The target is dihydrofolate reductase from Kaumoebavirus, and the binder is a 64-residue minibinder.

Target sequence: MFSIVVAVDRNNGIGIGGNLPWPMIKEDMSFFRTLTTVAKTPGKYNAVIMGSKTYLSIPKKFRPLKSRLNVILTRQDVVTFRKANEIPDDVVVANTFDDALRYIELNGDVENVFVAGGSEVYAEAMRRPQCRTLYVTHILEPEYMCDTHLTPIPSCYREVARSEVKKEGDISYQFVSYERSQ
Starting binder: MNEFTAEELREIRYYQERLKKLRKQMRELMKEIKRDPSLEEEYFAVLREYNAIFMVLFYAWAEQ

A model of the two together, with the target as the first chain:
């Protein structure tokens, strides 16, 4: 079982040139950090699966994400990728989504699994029946310039929670959770 | 309570003011991009600087 955590604008945009299309939203970053960090079982922690571009977009001094098992998906040779990017030993690098999930299961101490991008990783994750929950931050206004989009949420997901509309500067946004019915 | 020294607080305020200026620059560039698409590169450079500074401040406060 795993979840997706994503922010989209009203046209389902998620990225531009490999980067975030909007100014960072403090409460959205706090939501992401709390959601992906907090585990209920003592001695357990959560895992975050990211594509290589998403992981490397985190400034070097802030990666790996603390208190979470970081899992990088890459098509590159694992040994070459680790060396070229100085990937710490406690970060998992996998070539496929199935291998990433297997490494997490073999770890034995992971409570929750989150997928945090990019677009190809989100698309593959949502096609899988093990993707049970979508945590979506909807940026309602403004619209942003995006070259990368989230696949439309499949009809097998239903909205189960919605926050009030929130504002930071000129950005209006809302947290919405979706669960798979099947 | 004041967990930061006076010098640290001055640095934080400096970066907060920088974020405000960068945000204003982004809004102004966005108004002009439709008319002058060559401004897109400048807009994204400003956005990247904004988000880099934002992450530094966010992690300085959240990771204490």
């Amino acid at each position: 079982m795993f979840s997706i955590v994503v922010a989209v604008d009203r046209n389902n945009g998620i990225g531009i040139g490999g980067n975030l299309p909007w100014p960072m939203i403090k409460e959205d970053m706090s939501f992401f950090r709390t959601l992906t960090t907090v585990a209920k079982t003592p001695g357990k922690y959560n895992a975050v699966i990211m594509g290589s571009k998403t992981y490397l977009s985190i400034p070097k001094k802030f990666r790996p994400l603390k208190s979470r098992l970081n899992v990088i998906l890459t098509r590159q040779d694992v040994v070459t990728f680790r060396k070229a990017n100085e990937i710490p030993d406690d970060v998992v690098v996998a070539n496929t989504f199935d291998d990433a999930l297997r490494y997490i299961e073999l770890n034995g101490d992971v409570e929750n699994v989150f997928v945090a991008g990019g677009s190809e990783v989100y698309a593959e994750a949502m096609r899988r029946p093990q993707c049970r929950t979508l945590y979506v931050t909807h940026i309602l206004e403004p619209e942003y310039m995006c070259d990368t989009h989230l696949t439309p949420i499949p009809s097998c997901y239903r909205e189960v929670a919605r926050s009030e509309v929130k504002k930071e500067g000129d950005i209006s946004y809302q947290f919405v959770s979706y669960e798979r019915s099947q | 309570m004041n967990e930061f020294t006076a010098e640290e607080l001055r640095e934080i305020r400096y970066y907060q003011e920088r974020l405000k200026k960068l945000r204003k620059q982004m809004r102004e560039l966005m108004k002009e991009i439709k008319r002058d698409p060559s401004l897109e590169e400048e807009y994204f450079a400003v956005l990247r600087e904004y988000n880099a500074i934002f992450m530094v401040l966010f992690y300085a406060w959240a990771e204490q």

Everything below, structures and outcomes alike, is an in silico prediction based on a model's own scoring of the interface; nothing was measured.

The first step combined four swaps: Ile33→Leu + Tyr43→Arg + Leu47→Phe + Tyr59→Asp. In the starting binder, Ile33 on helix 1 only grazed the target's Met145. On helix 2, Tyr43 packed against Met145, Leu47 covered the target's Pro21, Trp22 and Pro23, and Tyr59 sat on Phe62. The interaction made by the quadruple variant was predicted to lose a great deal of strength against the incumbent, so the starting binder stayed. The model could not place the variant reliably, so there are no new contacts to read. One plausible contributor is Asp59, which puts a negative charge where a ring had met a greasy target side chain, but the four swaps can't be separated.

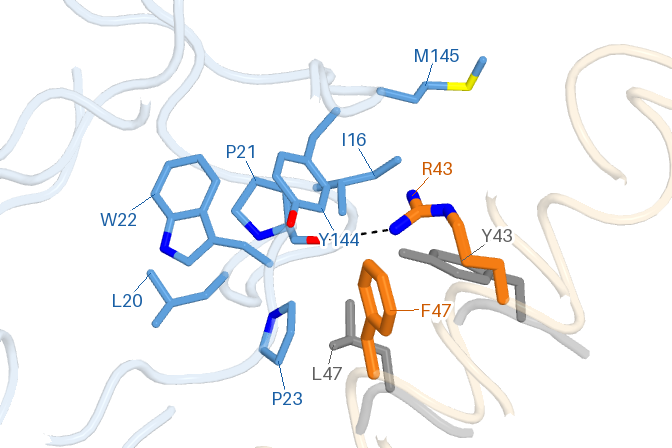
Close-up of Leu47→Phe and Tyr43→Arg near the target's Trp22, Pro23 and Met145, with old side chains in gray, new ones in orange and target residues in blue. These views use one predicted model apiece and draw its polar contacts as dashes; a bond that most other predictions lack is treated as absent in the text.

Next came a single swap on helix 2, Asn51→Ile. The Asn51 side chain hydrogen-bonded to the target's backbone at Trp22 and Met24, and also packed on Met24. With Ile51 introduced, the complex was predicted to be far weaker, and the incumbent held. Again there was no dependable pose. Ile has no polar group to replace those hydrogen bonds, which probably explains much of the loss.

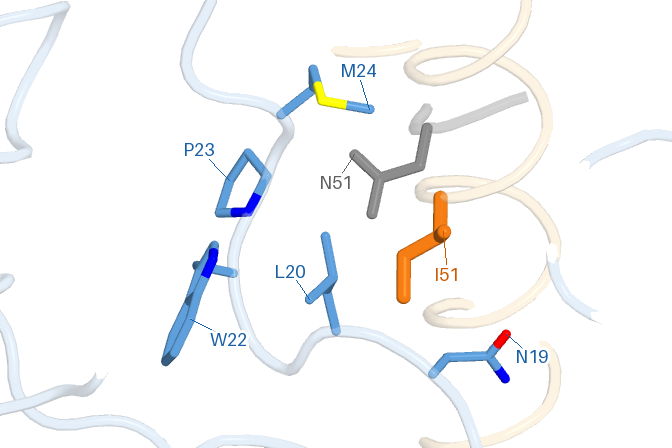
Close-up of Asn51→Ile near the target's Trp22 and Met24.

The following step was Phe44→Gln + Phe54→His + Tyr59→Phe + Glu63→Met. On helix 2, Phe44 packed on the target's Ile16 and Met145, Phe54 on Met24, Lys26 and Met29, and Tyr59 on Phe62. Glu63, in the C-terminal loop, lay against Lys66. The variant's predicted binding underperformed the incumbent by a wide margin, and none of the four was kept. The binding pose was too uncertain to interpret. Gln and His are more polar than Phe, which may suit this oily surface poorly, though the step doesn't isolate either.

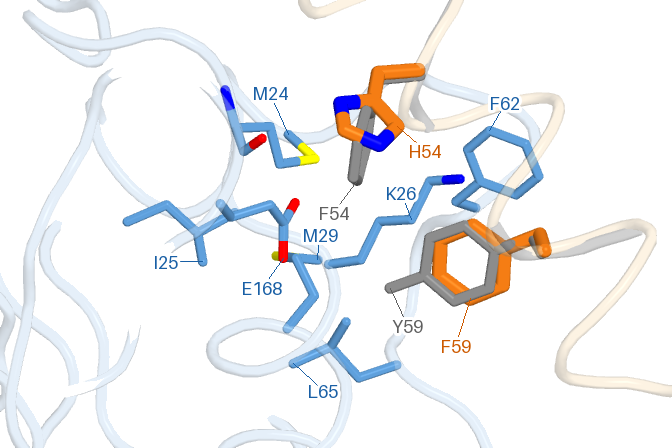
Close-up of Phe54→His and Tyr59→Phe near the target's Met24, Lys26, Met29 and Phe62.

Leu47→Met was then tried alone, at the helix 2 position covering the target's Pro21, Trp22 and Pro23. The interaction made by the Met47 variant was predicted to be much weaker than the incumbent's, which stayed in place. Oddly, Met47 kept all three contacts. The losses were elsewhere: Arg23 came off Pro23, Asn51 lost its hydrogen bond to the Trp22 backbone, and Ala62 left Arg33. Nothing at position 47 itself explains why so similar a side chain cost so much.

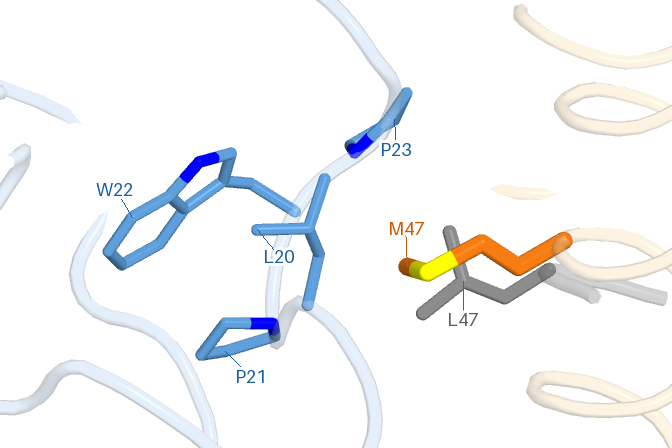
Close-up of Leu47→Met near the target's Pro21, Trp22 and Pro23.

Tyr50→Val changed a helix 2 residue whose ring packed on the target's Pro23. When Val50 was introduced, the complex was predicted to be weaker, a clear drop though not a collapse, and Tyr50 remained. Val50 hardly reached Pro23, and the binder's Arg23 lost both its packing there and its salt bridge with the target's Asp170. The likely reason is size: Val is too small to cover the proline as Tyr did.

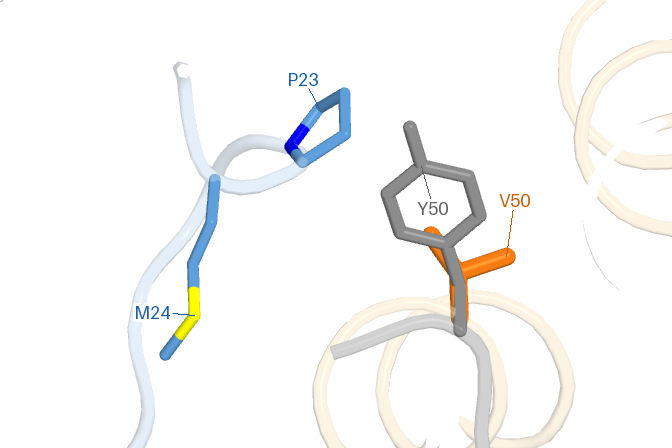
Close-up of Tyr50→Val near the target's Pro23 and Met24.

The same position was tested with Tyr50→Phe, which keeps the ring and drops the hydroxyl. The Phe50 variant's predicted binding roughly paralleled the incumbent's, so the design was left unchanged. Phe50 still packed on Pro23. Around it, Arg23 shifted from Pro23 and Asp170 to Gly169, Arg27 picked up the salt bridge with Asp170, and Ala62 lost its packing on Arg33. Taken with Val50, this suggests that the ring matters here and the hydroxyl doesn't.

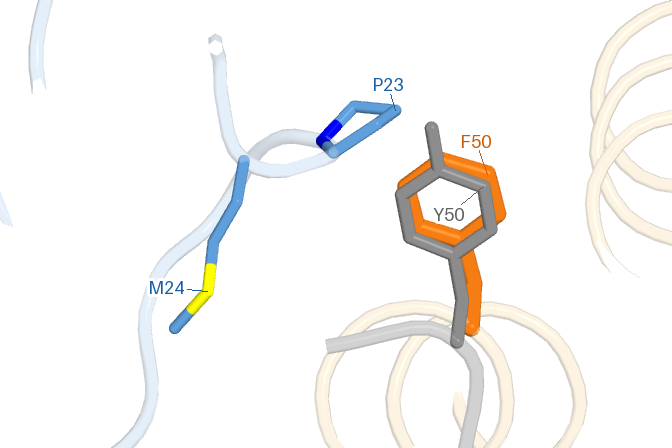
Close-up of Tyr50→Phe near the target's Pro23 and Met24.

Arg23→Tyr moved to helix 1, where Arg23 packed on the target's Pro23 and formed a salt bridge with Asp170. The interaction made by the Tyr23 variant was predicted to gain strength over the incumbent, and Tyr23 was carried forward. It packed on both Pro23 and Asp170 and hydrogen-bonded to Asp170, including its backbone. Arg27, one turn along, now made the salt bridge with Asp170. A likely reason is that Tyr offers an aromatic face and a polar hydroxyl together, while the charge pairing survives through Arg27.

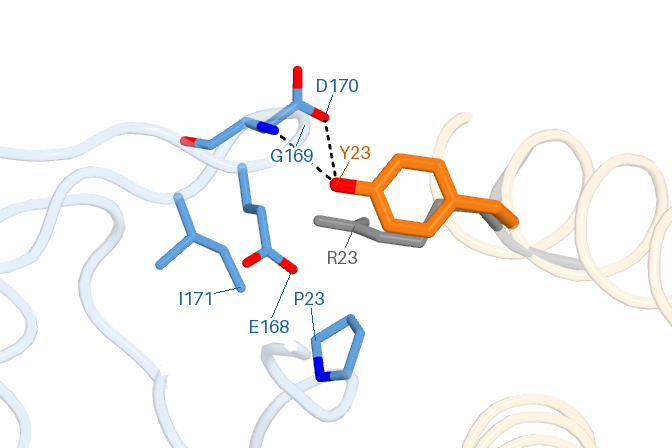
Close-up of Arg23→Tyr near the target's Pro23, Gly169 and Asp170.

On that new incumbent, the next step was Arg27→Leu + Glu40→Pro + Asn51→Ala + Ala62→Leu. Arg27 held the salt bridge with Asp170, Glu40 on helix 2 packed on Met145, and Asn51 made its hydrogen bonds to the Trp22 and Met24 backbone. Ala62, in the C-terminal loop, packed on Arg33 and hydrogen-bonded to it through its own backbone. With all four introduced, the complex was predicted to be far weaker, and the incumbent stood. No trustworthy pose emerged. Ala51, like Ile51, can't make the side-chain hydrogen bonds, but Leu27 and a proline within a helix could equally be at fault.

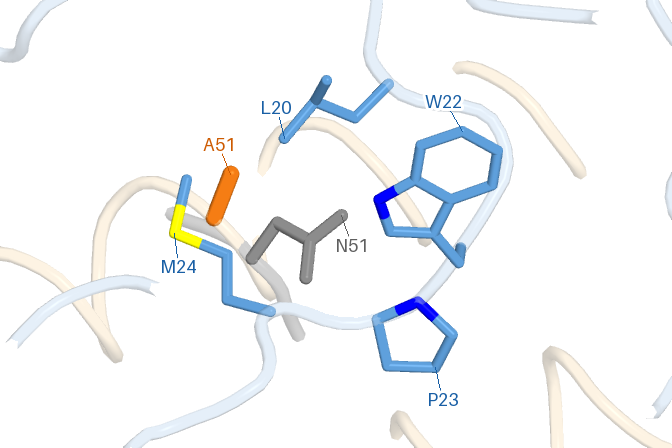
Close-up of Asn51→Ala near the target's Trp22 and Met24.

Tyr59→Phe came back by itself. In the incumbent, Tyr59 packed on the target's Ile58, Phe62 and Leu65. The Phe59 variant's predicted binding was about on par with the incumbent's, so Tyr59 stayed. Phe59 kept those contacts and added Pro59, while Ala62 lost its backbone hydrogen bond to Arg33. The surroundings are largely nonpolar, so the hydroxyl was probably contributing little.

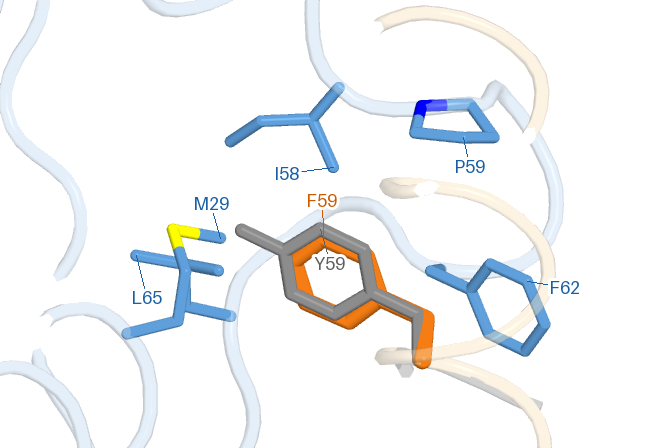
Close-up of Tyr59→Phe near the target's Ile58, Pro59, Phe62 and Leu65.

The next step put Phe59 in company: Met30→Arg + Met55→Lys + Tyr59→Phe + Ala62→Pro. Met30 on helix 1 just brushed Met145, Met55 on helix 2 packed on Met24 and Pro59, and Tyr59 and Ala62 touched the residues already described. The interaction made by this variant was predicted to gain strength over the incumbent, and all four swaps were carried forward. Arg30 packed on the target's Pro142 and hydrogen-bonded to the Glu143 backbone. Lys55 kept Met55's packing and added a hydrogen bond to the Ser57 backbone. Pro62 largely gave up Arg33, while Gln64's backbone bonded to Lys26. Since Phe59 alone had changed little, the gain probably came from the other swaps or the combination, perhaps from the new polar contacts of Arg30 and Lys55.

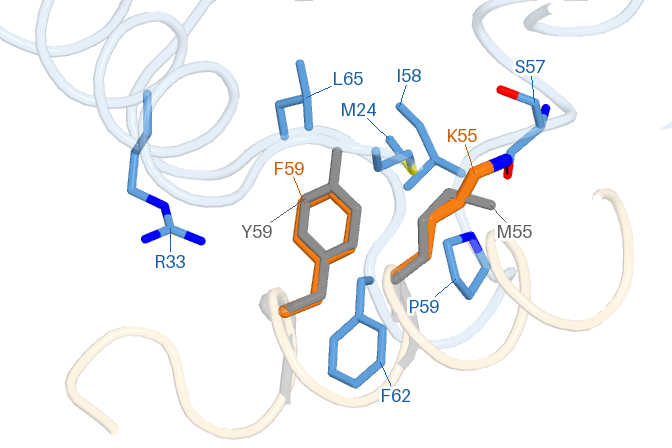
Close-up of Tyr59→Phe and Met55→Lys near the target's Met24, Ser57, Pro59 and Phe62.

Ile33→Ala trimmed the helix 1 residue that only skimmed Met145. With Ala33 introduced, the complex was predicted to be essentially no different, and Ile33 was retained. Ala33 made no lasting contact with the target, which fits a position that had little to lose.

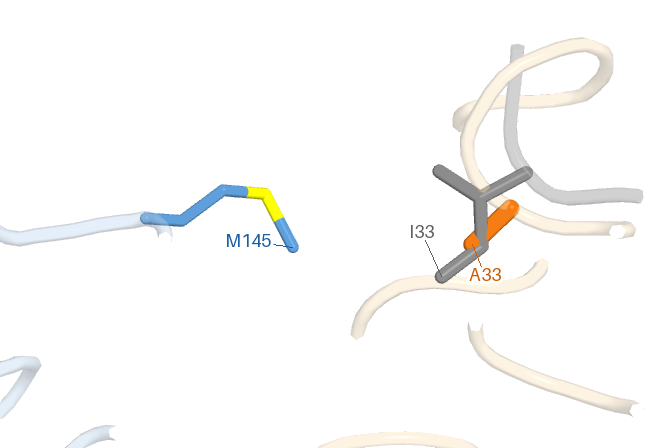
Close-up of Ile33→Ala near the target's Met145.

Then came four helix 2 swaps: Phe44→Leu + Tyr50→Ile + Phe54→Glu + Phe58→Glu. Phe44 packed on Ile16 and Met145, Tyr50 on Pro23, and Phe54 on Met24, Lys26 and Met29. Phe58 covered Met29, Ser30 and Arg33, with a backbone hydrogen bond to Arg33. The variant's predicted binding fell far short of the incumbent's, which was kept. Leu44 lost Met145, and Ile50 lost the target altogether. Glu54 hydrogen-bonded to the Met24 backbone and Glu58 formed a salt bridge with Arg33, yet these gains didn't make up for the rest. Trading broad aromatic packing for charge is a likely part of the problem.

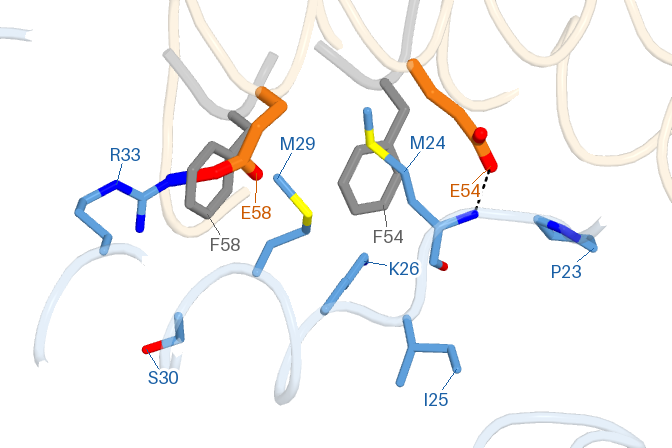
Close-up of Phe58→Glu and Phe54→Glu near the target's Met24, Met29 and Arg33.

Tyr23→Asn + Ile33→Pro + Glu40→Ser + Ala60→Ile followed. Tyr23 packed on Pro23 and hydrogen-bonded to the Asp170 backbone, Ile33 and Glu40 touched Met145, and Ala60 on helix 2 packed on Phe62. The interaction made by this variant was predicted to lose much of its strength against the incumbent, so nothing changed. Asn23, Pro33 and Ser40 had no stable contact, and Ile60 scarcely met Phe62. Arg27's salt bridge, Tyr43's packing and Gln64's hydrogen bond also disappeared. Asn lacks the ring that covered Pro23, a probable contributor among several.

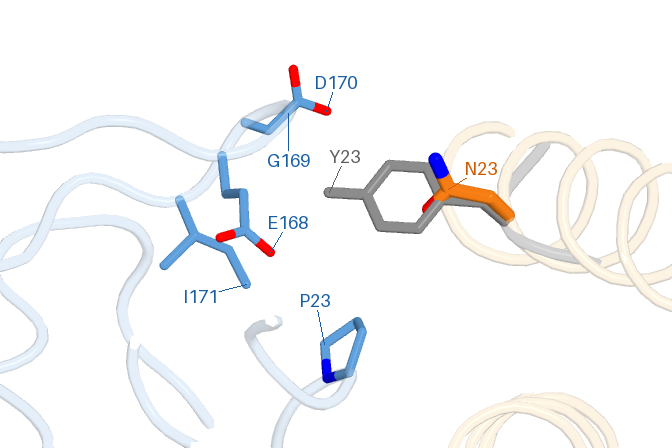
Close-up of Tyr23→Asn near the target's Pro23 and Asp170.

Glu63→Asn altered a loop residue that, in the incumbent, had no steady contact with the target. When Asn63 was introduced, the complex was predicted to be about the same, and Glu63 stayed. Asn63 made no contact either, although neighboring Pro62 gained a backbone hydrogen bond to Arg33. A side chain that doesn't meet the target would be expected to matter little.

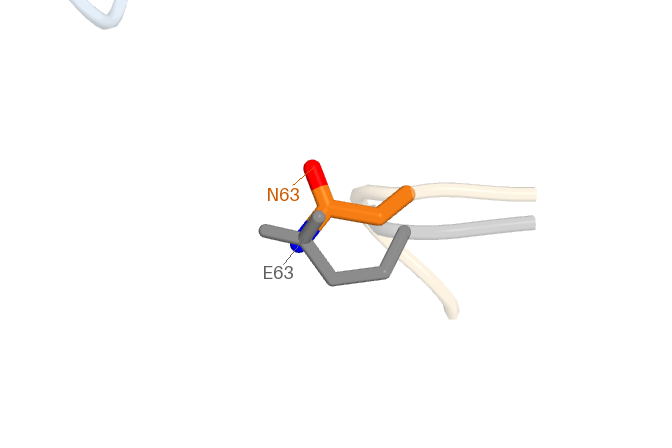
Close-up of Glu63→Asn, with no target residue close enough to be drawn.

Glu40→Gln + Phe54→Leu + Phe58→Ile + Gln64→Met changed three helix 2 residues and one in the loop. Glu40 packed on Met145, Phe54 and Phe58 covered the Met24 to Arg33 stretch, and Gln64's backbone bonded to Lys26. The variant's predicted binding underperformed the incumbent's, a definite loss but not among the severest, and the incumbent held. Gln40 kept Met145, but Leu54 lost Met29, Ile58 lost Ser30 and Arg33, and Met64 lost Lys26. Leu and Ile stay greasy but lack the aromatic ring, which may account for part of the drop.

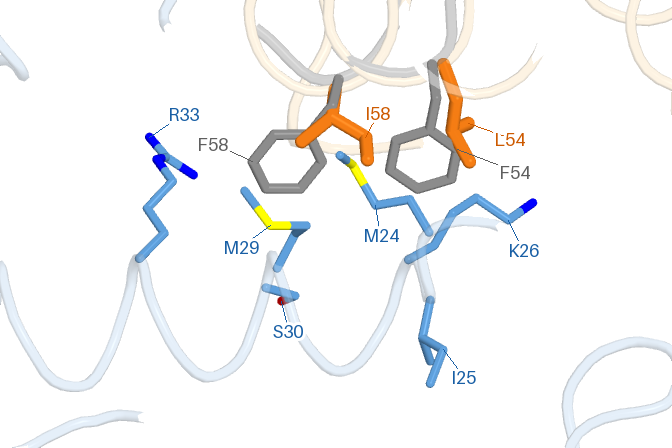
Close-up of Phe58→Ile and Phe54→Leu near the target's Met24, Lys26, Met29 and Arg33.

The overall best is therefore the starting binder with Arg23→Tyr, Met30→Arg, Met55→Lys, Tyr59→Phe and Ala62→Pro, predicted to bind far better than the start.

Best design: MNEFTAEELREIRYYQERLKKLYKQMRELRKEIKRDPSLEEEYFAVLREYNAIFKVLFFAWPEQ

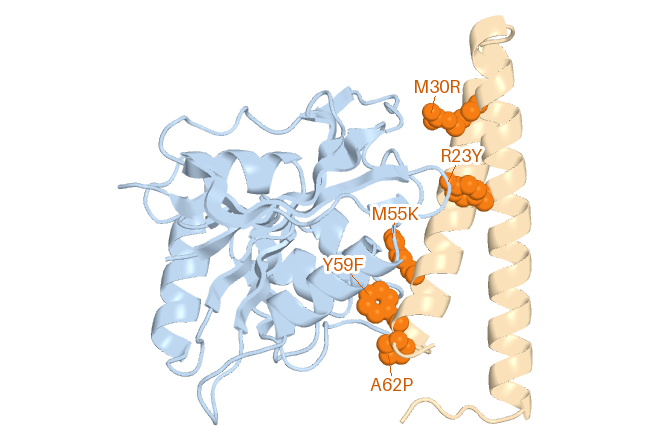
The whole final complex, with the target in pale blue, the binder in pale orange and the side chains that differ from the start as orange spheres.

What the predictions favor for this target is a helix 2 that lays nonpolar side chains along the target's surface, with a few well-placed polar contacts. Position 51 wants Asn, whose side chain bonds to the Trp22 and Met24 backbone; Ile failed alone and Ala failed in company. Position 47 wants Leu, since even Met was costly. Position 50 wants an aromatic ring on Pro23, either Tyr or Phe. Positions 44, 54 and 58 look best as Phe, although their replacements were only ever tested in groups. Position 59 accepts Tyr or Phe, and a charge there is a doubtful choice.

On helix 1, Tyr23 beside Asp170 is the clearest single gain, with Arg27 supplying the salt bridge. Arg30 and Lys55 are promising for their hydrogen bonds to the target's backbone, but their separate value is untested. Positions 33 and 63 have some freedom: Ala and Asn, respectively, cost little. The main things to avoid are losing Asn51's hydrogen bonds, shrinking the ring at 50, and replacing the Phe side chains of helix 2 with polar or charged ones.